The starting design, a 126-residue nanobody, sat against a bacterial inorganic pyrophosphatase domain-containing protein mainly through its CDR3 loop. All structures and binding effects described here were computed rather than measured, and may be mistaken.

Target sequence: MNDYNEEFWDALDELVKTSEIVVDRPKGSIHPRFPDFIYRLDYGYLRGTSSMDGAGIDVWVGSGKKTVDAIMCIVDLMKRDSEIKILIGCTEEEKMEVYKTHNETQYMKGVLIRR

Starting nanobody: QVQLVESGGGLVQPGGSLRLSCVASGFSVSSNFLIAVGWFRQAPGKEREGLSRINLSSSGTTSYSDSVKGRFTISRDNAKNTVYLQMNSLKPEDTAVYYCARVMLDPFGGELVDYWGQGTQVTVSS

A model of the two together, with the target as the first chain:
């Protein structure tokens, strides 16, 4: 593991530490527009950070200790954007659930990068 | 190969009704909640507008634009692999080319038409 990788994870730790985690899609909840889509983990955002629509950076929150464990780097061909989502407290099984969720179609692909 | 073929357009008097059909091939109209079939129209000199869609989930959730809500009804027949648009109380401003389209959906906010039909003309004239 080279030095710049450690600095990246330390910056994410600081971002998460200084932000409020807001879970607005609890595990088991149904997407409001897609009744067949069930959130496999708590999904939300970091309050006080920015994304394109003014909401914070998206997070997936797992069942483990609330540490930064991984990110998903995502290309979305429908929205024509790319973003990261931060995985917090995710077990390996939960990381794979997030990975599958962001790779279900040809129009969204993601890479899981473990810490 | 995915195809969508519209039929049922024509000339009708104001207040009349038409039923448009969209026959799908290359995919099932009953199988995938990340897909919808939508009806769109384009009047001369105007941008194409979305009118209605039906999600291809088991629930078959439908939606309508304000301009057609209460007058138009979208439905599907899984056995015929066909989506319908029942158009009632037609007005001259409904005159347009009507398109059926496959809409790919993303629960994280994305949507994209990936296949269009060729269109069918609807003319509402007194």
């Amino acid at each position: 593991m080279n030095d710049y990788n450690e600095e990246f994870w330390d910056a994410l730790d600081e971002l998460v530490k200084t932000s409020e985690i807001v879970v607005d899609r609890p595990k088991g909840s149904i997407h409001p527009r897609f009744p067949d889509f069930i959130y496999r983990l708590d999904y939300g955002y970091l309050r006080g950070t920015s994304s394109m629509d003014g909401a914070g950076i998206d997070v997936w929150v797992g069942s483990g200790k609330k540490t930064v464990d991984a990110i998903m780097c995502i290309v979305d061909l429908m929205k024509r954007d790319s973003e990261i989502k931060i995985l917090i407290g995710c077990t390996e099984e939960e990381k794979m659930e997030v990975y599958k969720t962001h790779n279900e179609t040809q129009y969204m692909k993601g890479v899981l990068i473990r810490r | 190969q995915v195809q969508l073929v519209e039929s049922g357009g024509g000339l009708v008097q104001p207040g009349g009704s038409l039923r448009l059909s969209c026959v799908a091939s290359g995919f099932s109209v009953s199988s995938n909640f990340l897909i919808a079939v939508g009806w769109f129209r384009q009047a001369p000199g105007k941008e194409r507008e979305g009118l209605s869609r039906i999600n291809l989930s088991s629930s078959g959730t439908t939606s309508y634009s304000d301009s057609v809500k209460g007058r138009f009804t979208i439905s599907r027949d899984n056995a015929k692999n066909t989506v319908y648009l029942q158009m009632n109380s037609l007005k001259p401003e409904d005159t347009a080319v009507y398109y059926c389209a496959r809409v790919m959906l993303d629960p994280f906010g994305g949507e994209l038409v990936d296949y269009w039909g060729q269109g069918t003309q609807v003319t509402v004239s007194s």

Numbering runs sequentially along each chain, not by an antibody scheme. Binder F108 occupied a largely aromatic pocket formed by target F37, Y43, W60, T101, H102 and M108. Nearby, binder L105 rested on target F34, and binder L112 on target M78 and Y107. Binder E111 formed a salt bridge with target R33, while binder D106 lay close to another acid, target D76.

## Candidate 1: positions 106 and 110

With D to W at position 106 and G to T at position 110, predicted affinity decreased. Binder D106 had rested on target M78, and binder G110 had grazed target M78 and K79. Both substitutions added bulk that may have crowded the loop, but no reliable pose emerged to confirm this. The starting design remained the current lead.

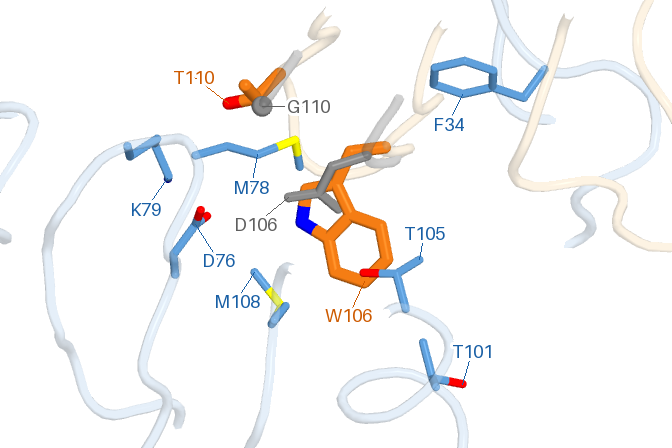
D to W at position 106 and G to T at position 110 near target D76, M78 and K79, with old side chains gray, new ones orange and target residues blue. Each close-up shows one of several predicted models, with close polar atoms joined by dashes; some don't hold up in repeat predictions, and the text doesn't count them.

## Candidate 2: positions 106 and 112

D to N at position 106 with L to M at position 112 registered a gain in computed affinity. Binder N106 still touched target M78, and binder M112 kept the contacts with target M78 and Y107. Asparagine preserves aspartate's shape without its charge, so relief of repulsion from target D76 was a plausible cause, although neither substitution was tested alone. This became the current lead.

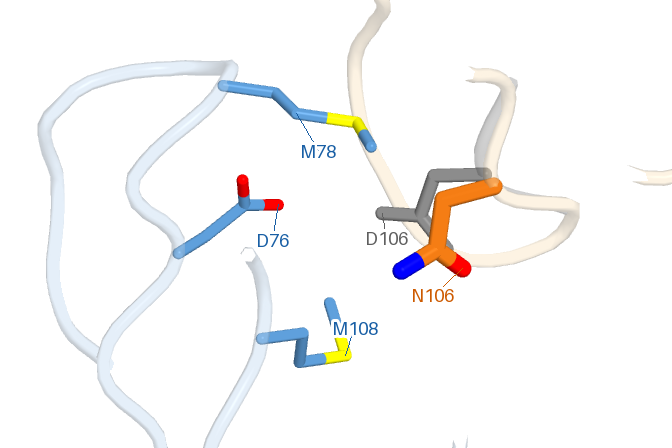
D to N at position 106, with target D76, M78 and M108.

## Candidate 3: positions 106 and 110

N to W at position 106 and G to H at position 110 were predicted to weaken binding greatly. The small residues they replaced had lain beside target M78, and the variant could not be placed with confidence. As in the first candidate, limited room was a possible explanation, and the pair was dropped.

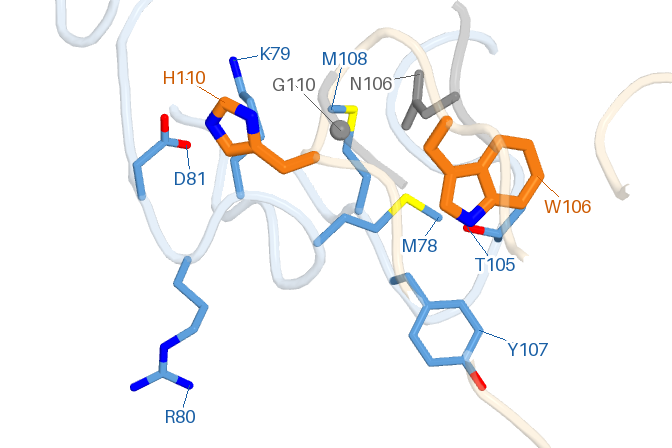
N to W at position 106 and G to H at position 110, laid onto the earlier pose, with target M78, K79 and Y107.

## Candidate 4: positions 28, 57 and 112

Carrying S to T at position 28, S to G at position 57 and M to E at position 112, the binder was expected to attach less firmly. Position 28 made no lasting contact either way. Binder G57 only brushed target D36, though binder S59 gained a backbone hydrogen bond to it. Binder E112 kept target M78 but lost Y107, suggesting that a carboxylate suited this nonpolar patch poorly. The current lead stood.

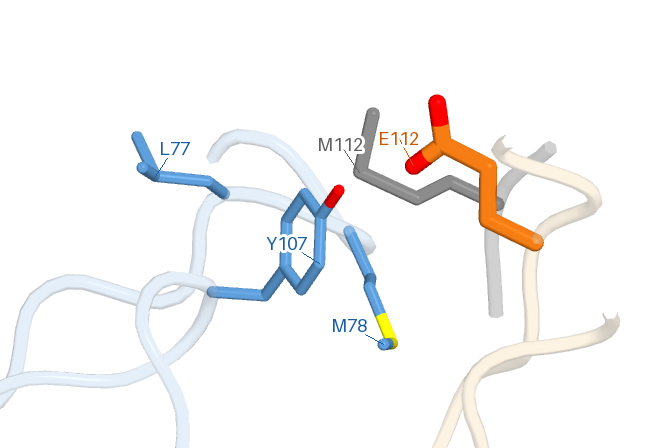
M to E at position 112, with target L77, M78 and Y107.

## Candidate 5: positions 105, 109 and 111

The variant with L to I at position 105, G to S at position 109 and E to L at position 111 bound better in the model. Binder I105 stayed on target F34, and binder S109 settled against target K79. In the current lead, binder E111 had merely grazed target M78, whereas leucine reached target F34. The added packing may have outweighed binder P107's lost packing on target H31 and F34. All three substitutions were carried forward.

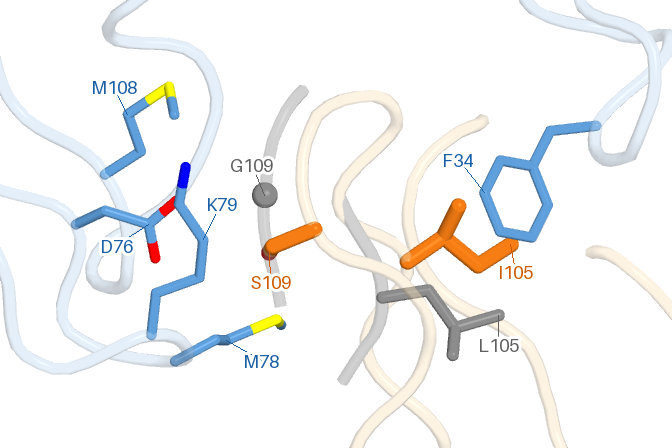
G to S at position 109 and L to I at position 105, with target F34, D76 and K79.

## Candidate 6: positions 55, 105 and 109

With N to S at position 55, I to L at position 105 and S to Y at position 109, predicted affinity fell sharply. Binder N55 had hydrogen-bonded to target D36, while the other two had touched target F34 and K79. Without a dependable pose, contacts could not explain the loss, and nothing was kept.

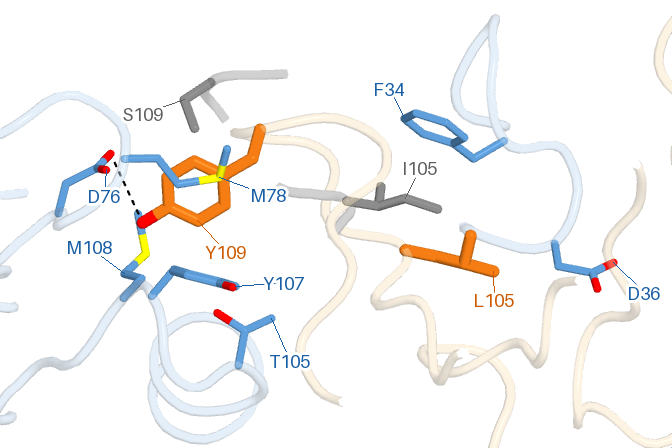
S to Y at position 109 and I to L at position 105, with target F34, D76 and M78.

## Candidate 7: positions 109, 110 and 114

S to F at position 109, G to R at position 110 and D to T at position 114 registered a large drop in computed affinity. Two small loop residues became bulky, and the aspartate that had hydrogen-bonded to target Y107 was removed. Either change could have mattered, but the pose was too uncertain to tell. The current lead was retained.

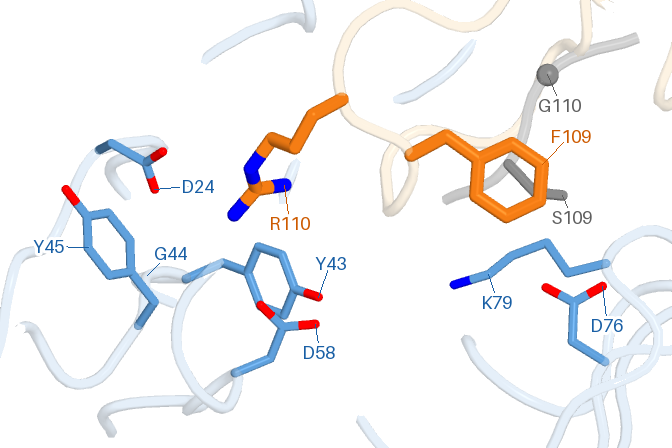
S to F at position 109 and G to R at position 110, with target Y43, D76 and K79.

## Candidate 8: positions 55 and 109

N to S at position 55 and S to Y at position 109 weakened modelled binding. Where binder S109 had touched target K79, tyrosine hydrogen-bonded to target D76 and lay against M78, Y107 and M108. The nanobody shifted, however, and its residues 55 and 57 lost their hydrogen bonds to target D36. Richer local contact apparently came at the expense of CDR2, and the variant was set aside.

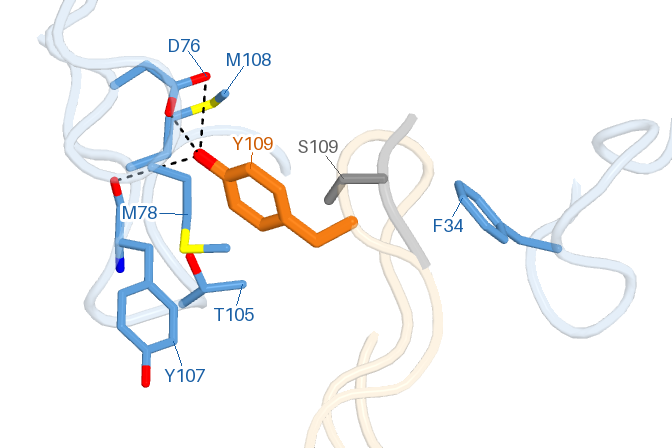
S to Y at position 109, the old binder laid onto the new pose, with target D76, M78, Y107 and M108.

## Candidate 9: positions 109 and 112

Carrying S to Y at position 109 and M to L at position 112, the nanobody was predicted to hold less firmly. Binder Y109 again bonded to target D76, while binder L112 kept target Y107 but lost M78. The pose shifted much as before, parting binder F33 and S57 from target D36. This recurrence pointed to the shared tyrosine as the likely cause. Neither substitution was adopted.

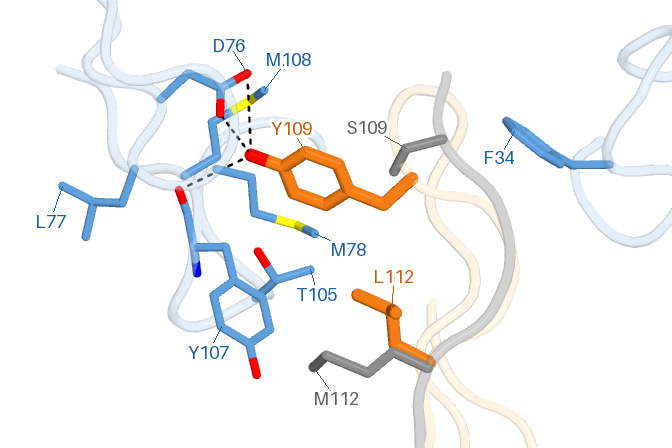
S to Y at position 109 and M to L at position 112, the old binder laid onto the new pose, with target D76, M78 and Y107.

## Candidate 10: positions 34, 105 and 107

The variant with L to K at position 34, I to T at position 105 and P to N at position 107 was computed to bind far worse. The original residues had offered nonpolar surfaces to target E104 and T105, F34, and F37, respectively. No trustworthy pose remained, but greater polarity and the loss of proline's rigidity may both have contributed. The current lead stayed.

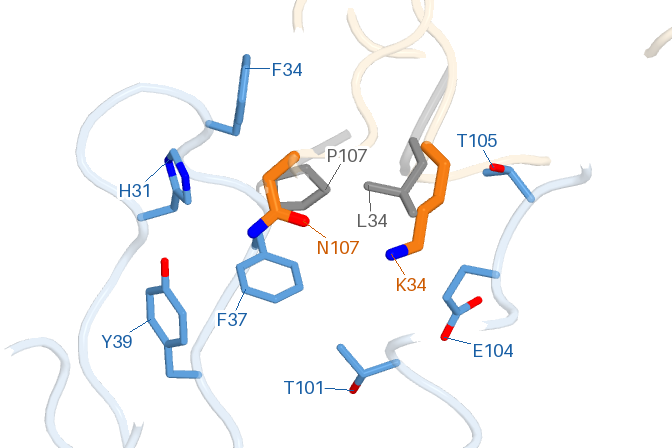
L to K at position 34 and P to N at position 107, laid onto the earlier pose, with target H31, F37, E104 and T105.

## Candidate 11: positions 105, 108 and 109

With I to V at position 105, F to I at position 108 and S to G at position 109, expected affinity decreased steeply. Each side chain shrank, at target F34, the aromatic pocket and target K79, respectively. Isoleucine probably could not fill the space of the binder's F108 ring, although the pose was unresolved and that change was not isolated. The set was discarded.

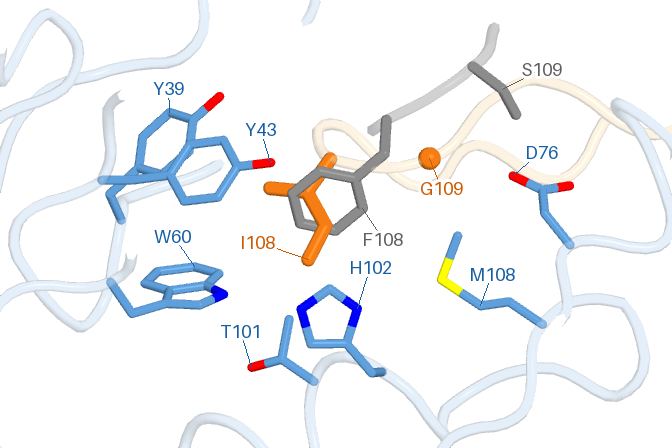
F to I at position 108 and S to G at position 109, with target Y43, W60, H102 and M108.

## Candidate 12: positions 109 and 111

S to Y at position 109 with L to E at position 111 registered a large loss of predicted affinity. The tyrosine associated with earlier shifts now came with a charge in place of the leucine covering target F34. The two may have compounded each other, though no credible pose showed how. The current lead was unchanged.

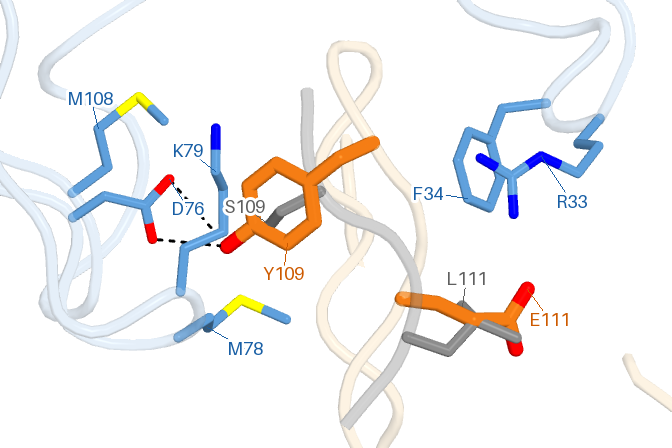
S to Y at position 109 and L to E at position 111, with target R33, F34 and K79.

## Candidate 13: positions 55, 105 and 108

N to Y at position 55, I to P at position 105 and F to Y at position 108 greatly weakened modelled binding. The old residues had engaged target D36, F34 and the pocket, and the new ones could not be reliably located. Proline restricts the backbone and a buried hydroxyl needs a partner, so several causes were possible. None of the three was retained.

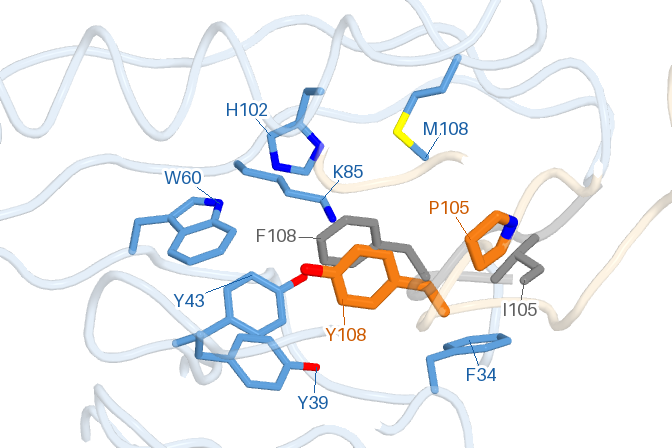
F to Y at position 108 and I to P at position 105, with target F34, Y43, W60 and H102.

## Candidate 14: positions 55 and 105

Carrying N to S at position 55 and I to F at position 105, the binder was expected to grip less firmly. Serine preserved the hydrogen bond to target D36. Binder F105 spread from target F34 onto H31 and F37, while binder F108 lost its contact with target F37. The larger ring may have competed with its neighbor, and the current lead held.

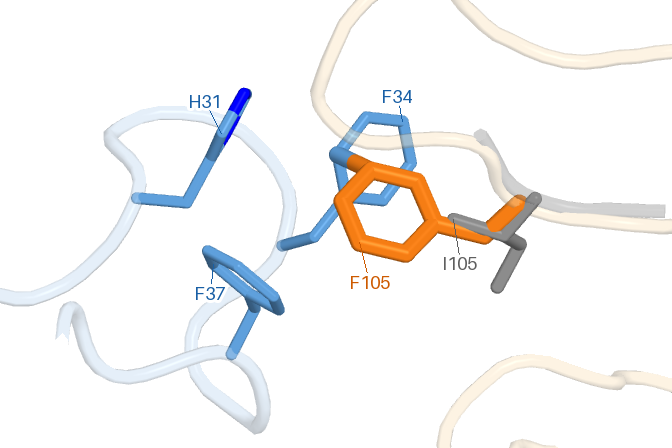
I to F at position 105, with target H31, F34 and F37.

## Candidate 15: positions 55 and 56

The variant with N to S at position 55 and L to G at position 56 was predicted to bind better. Binder S55 kept the bond to target D36, and position 56 made no lasting contact before or after. Binder N32 gained a hydrogen bond to the backbone of target E104, while binder S57 and S59 lost contacts with target D36. These exchanges did not clearly explain the gain, though glycine may have let CDR2 relax. Both substitutions were kept.

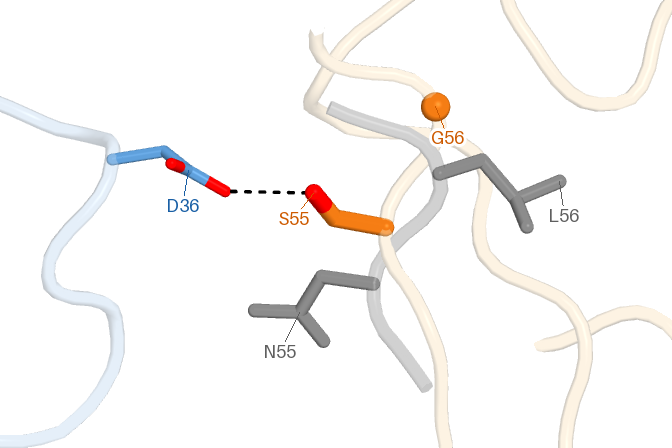
N to S at position 55 and L to G at position 56, with target D36.

## The final design and the target's preferences

Candidate 15 was the best overall, combining its substitutions with those of candidates 2 and 5. Its interface was modelled with confidence, and its predicted binding was far better than that of the start.

Final nanobody: QVQLVESGGGLVQPGGSLRLSCVASGFSVSSNFLIAVGWFRQAPGKEREGLSRISGSSSGTTSYSDSVKGRFTISRDNAKNTVYLQMNSLKPEDTAVYYCARVMINPFSGLMVDYWGQGTQVTVSS

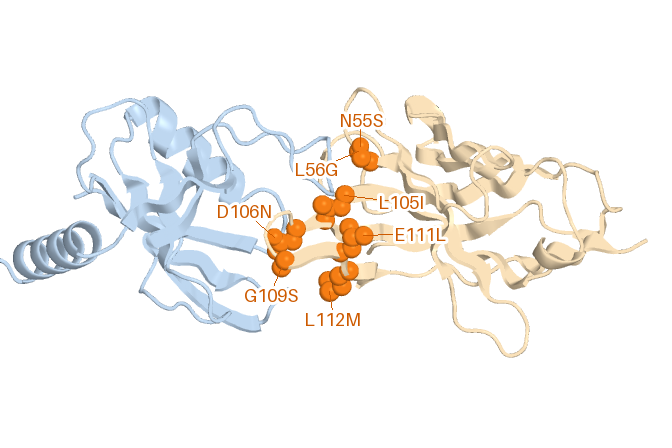
The whole final complex, with the target pale blue, the binder pale orange and side chains that differ from the start as orange spheres.

The predictions favored a CDR3 built around phenylalanine at position 108 in the aromatic pocket, with proline at 107 against target H31 and F37. Around that core, they favored aliphatic side chains at 105 and 111 on target F34, methionine at 112 across target M78 and Y107, and nonpolar support from binder F33, L34 and M104. The preferred polar partners were compact: neutral asparagine at 106 bonding to target D76, aspartate at 114 to target Y107, and serine at 55, paired with glycine at 56, to target D36.

Because substitutions were always tested in groups, the warnings for single positions remained inferences. The predictions disfavored bulk at binder positions 106, 109 and 110, acids at 106, 111 and 112, a ring at 105, and replacement of P107 or F108. They favored side chains that fitted the existing pose over larger ones that gained contacts while displacing others.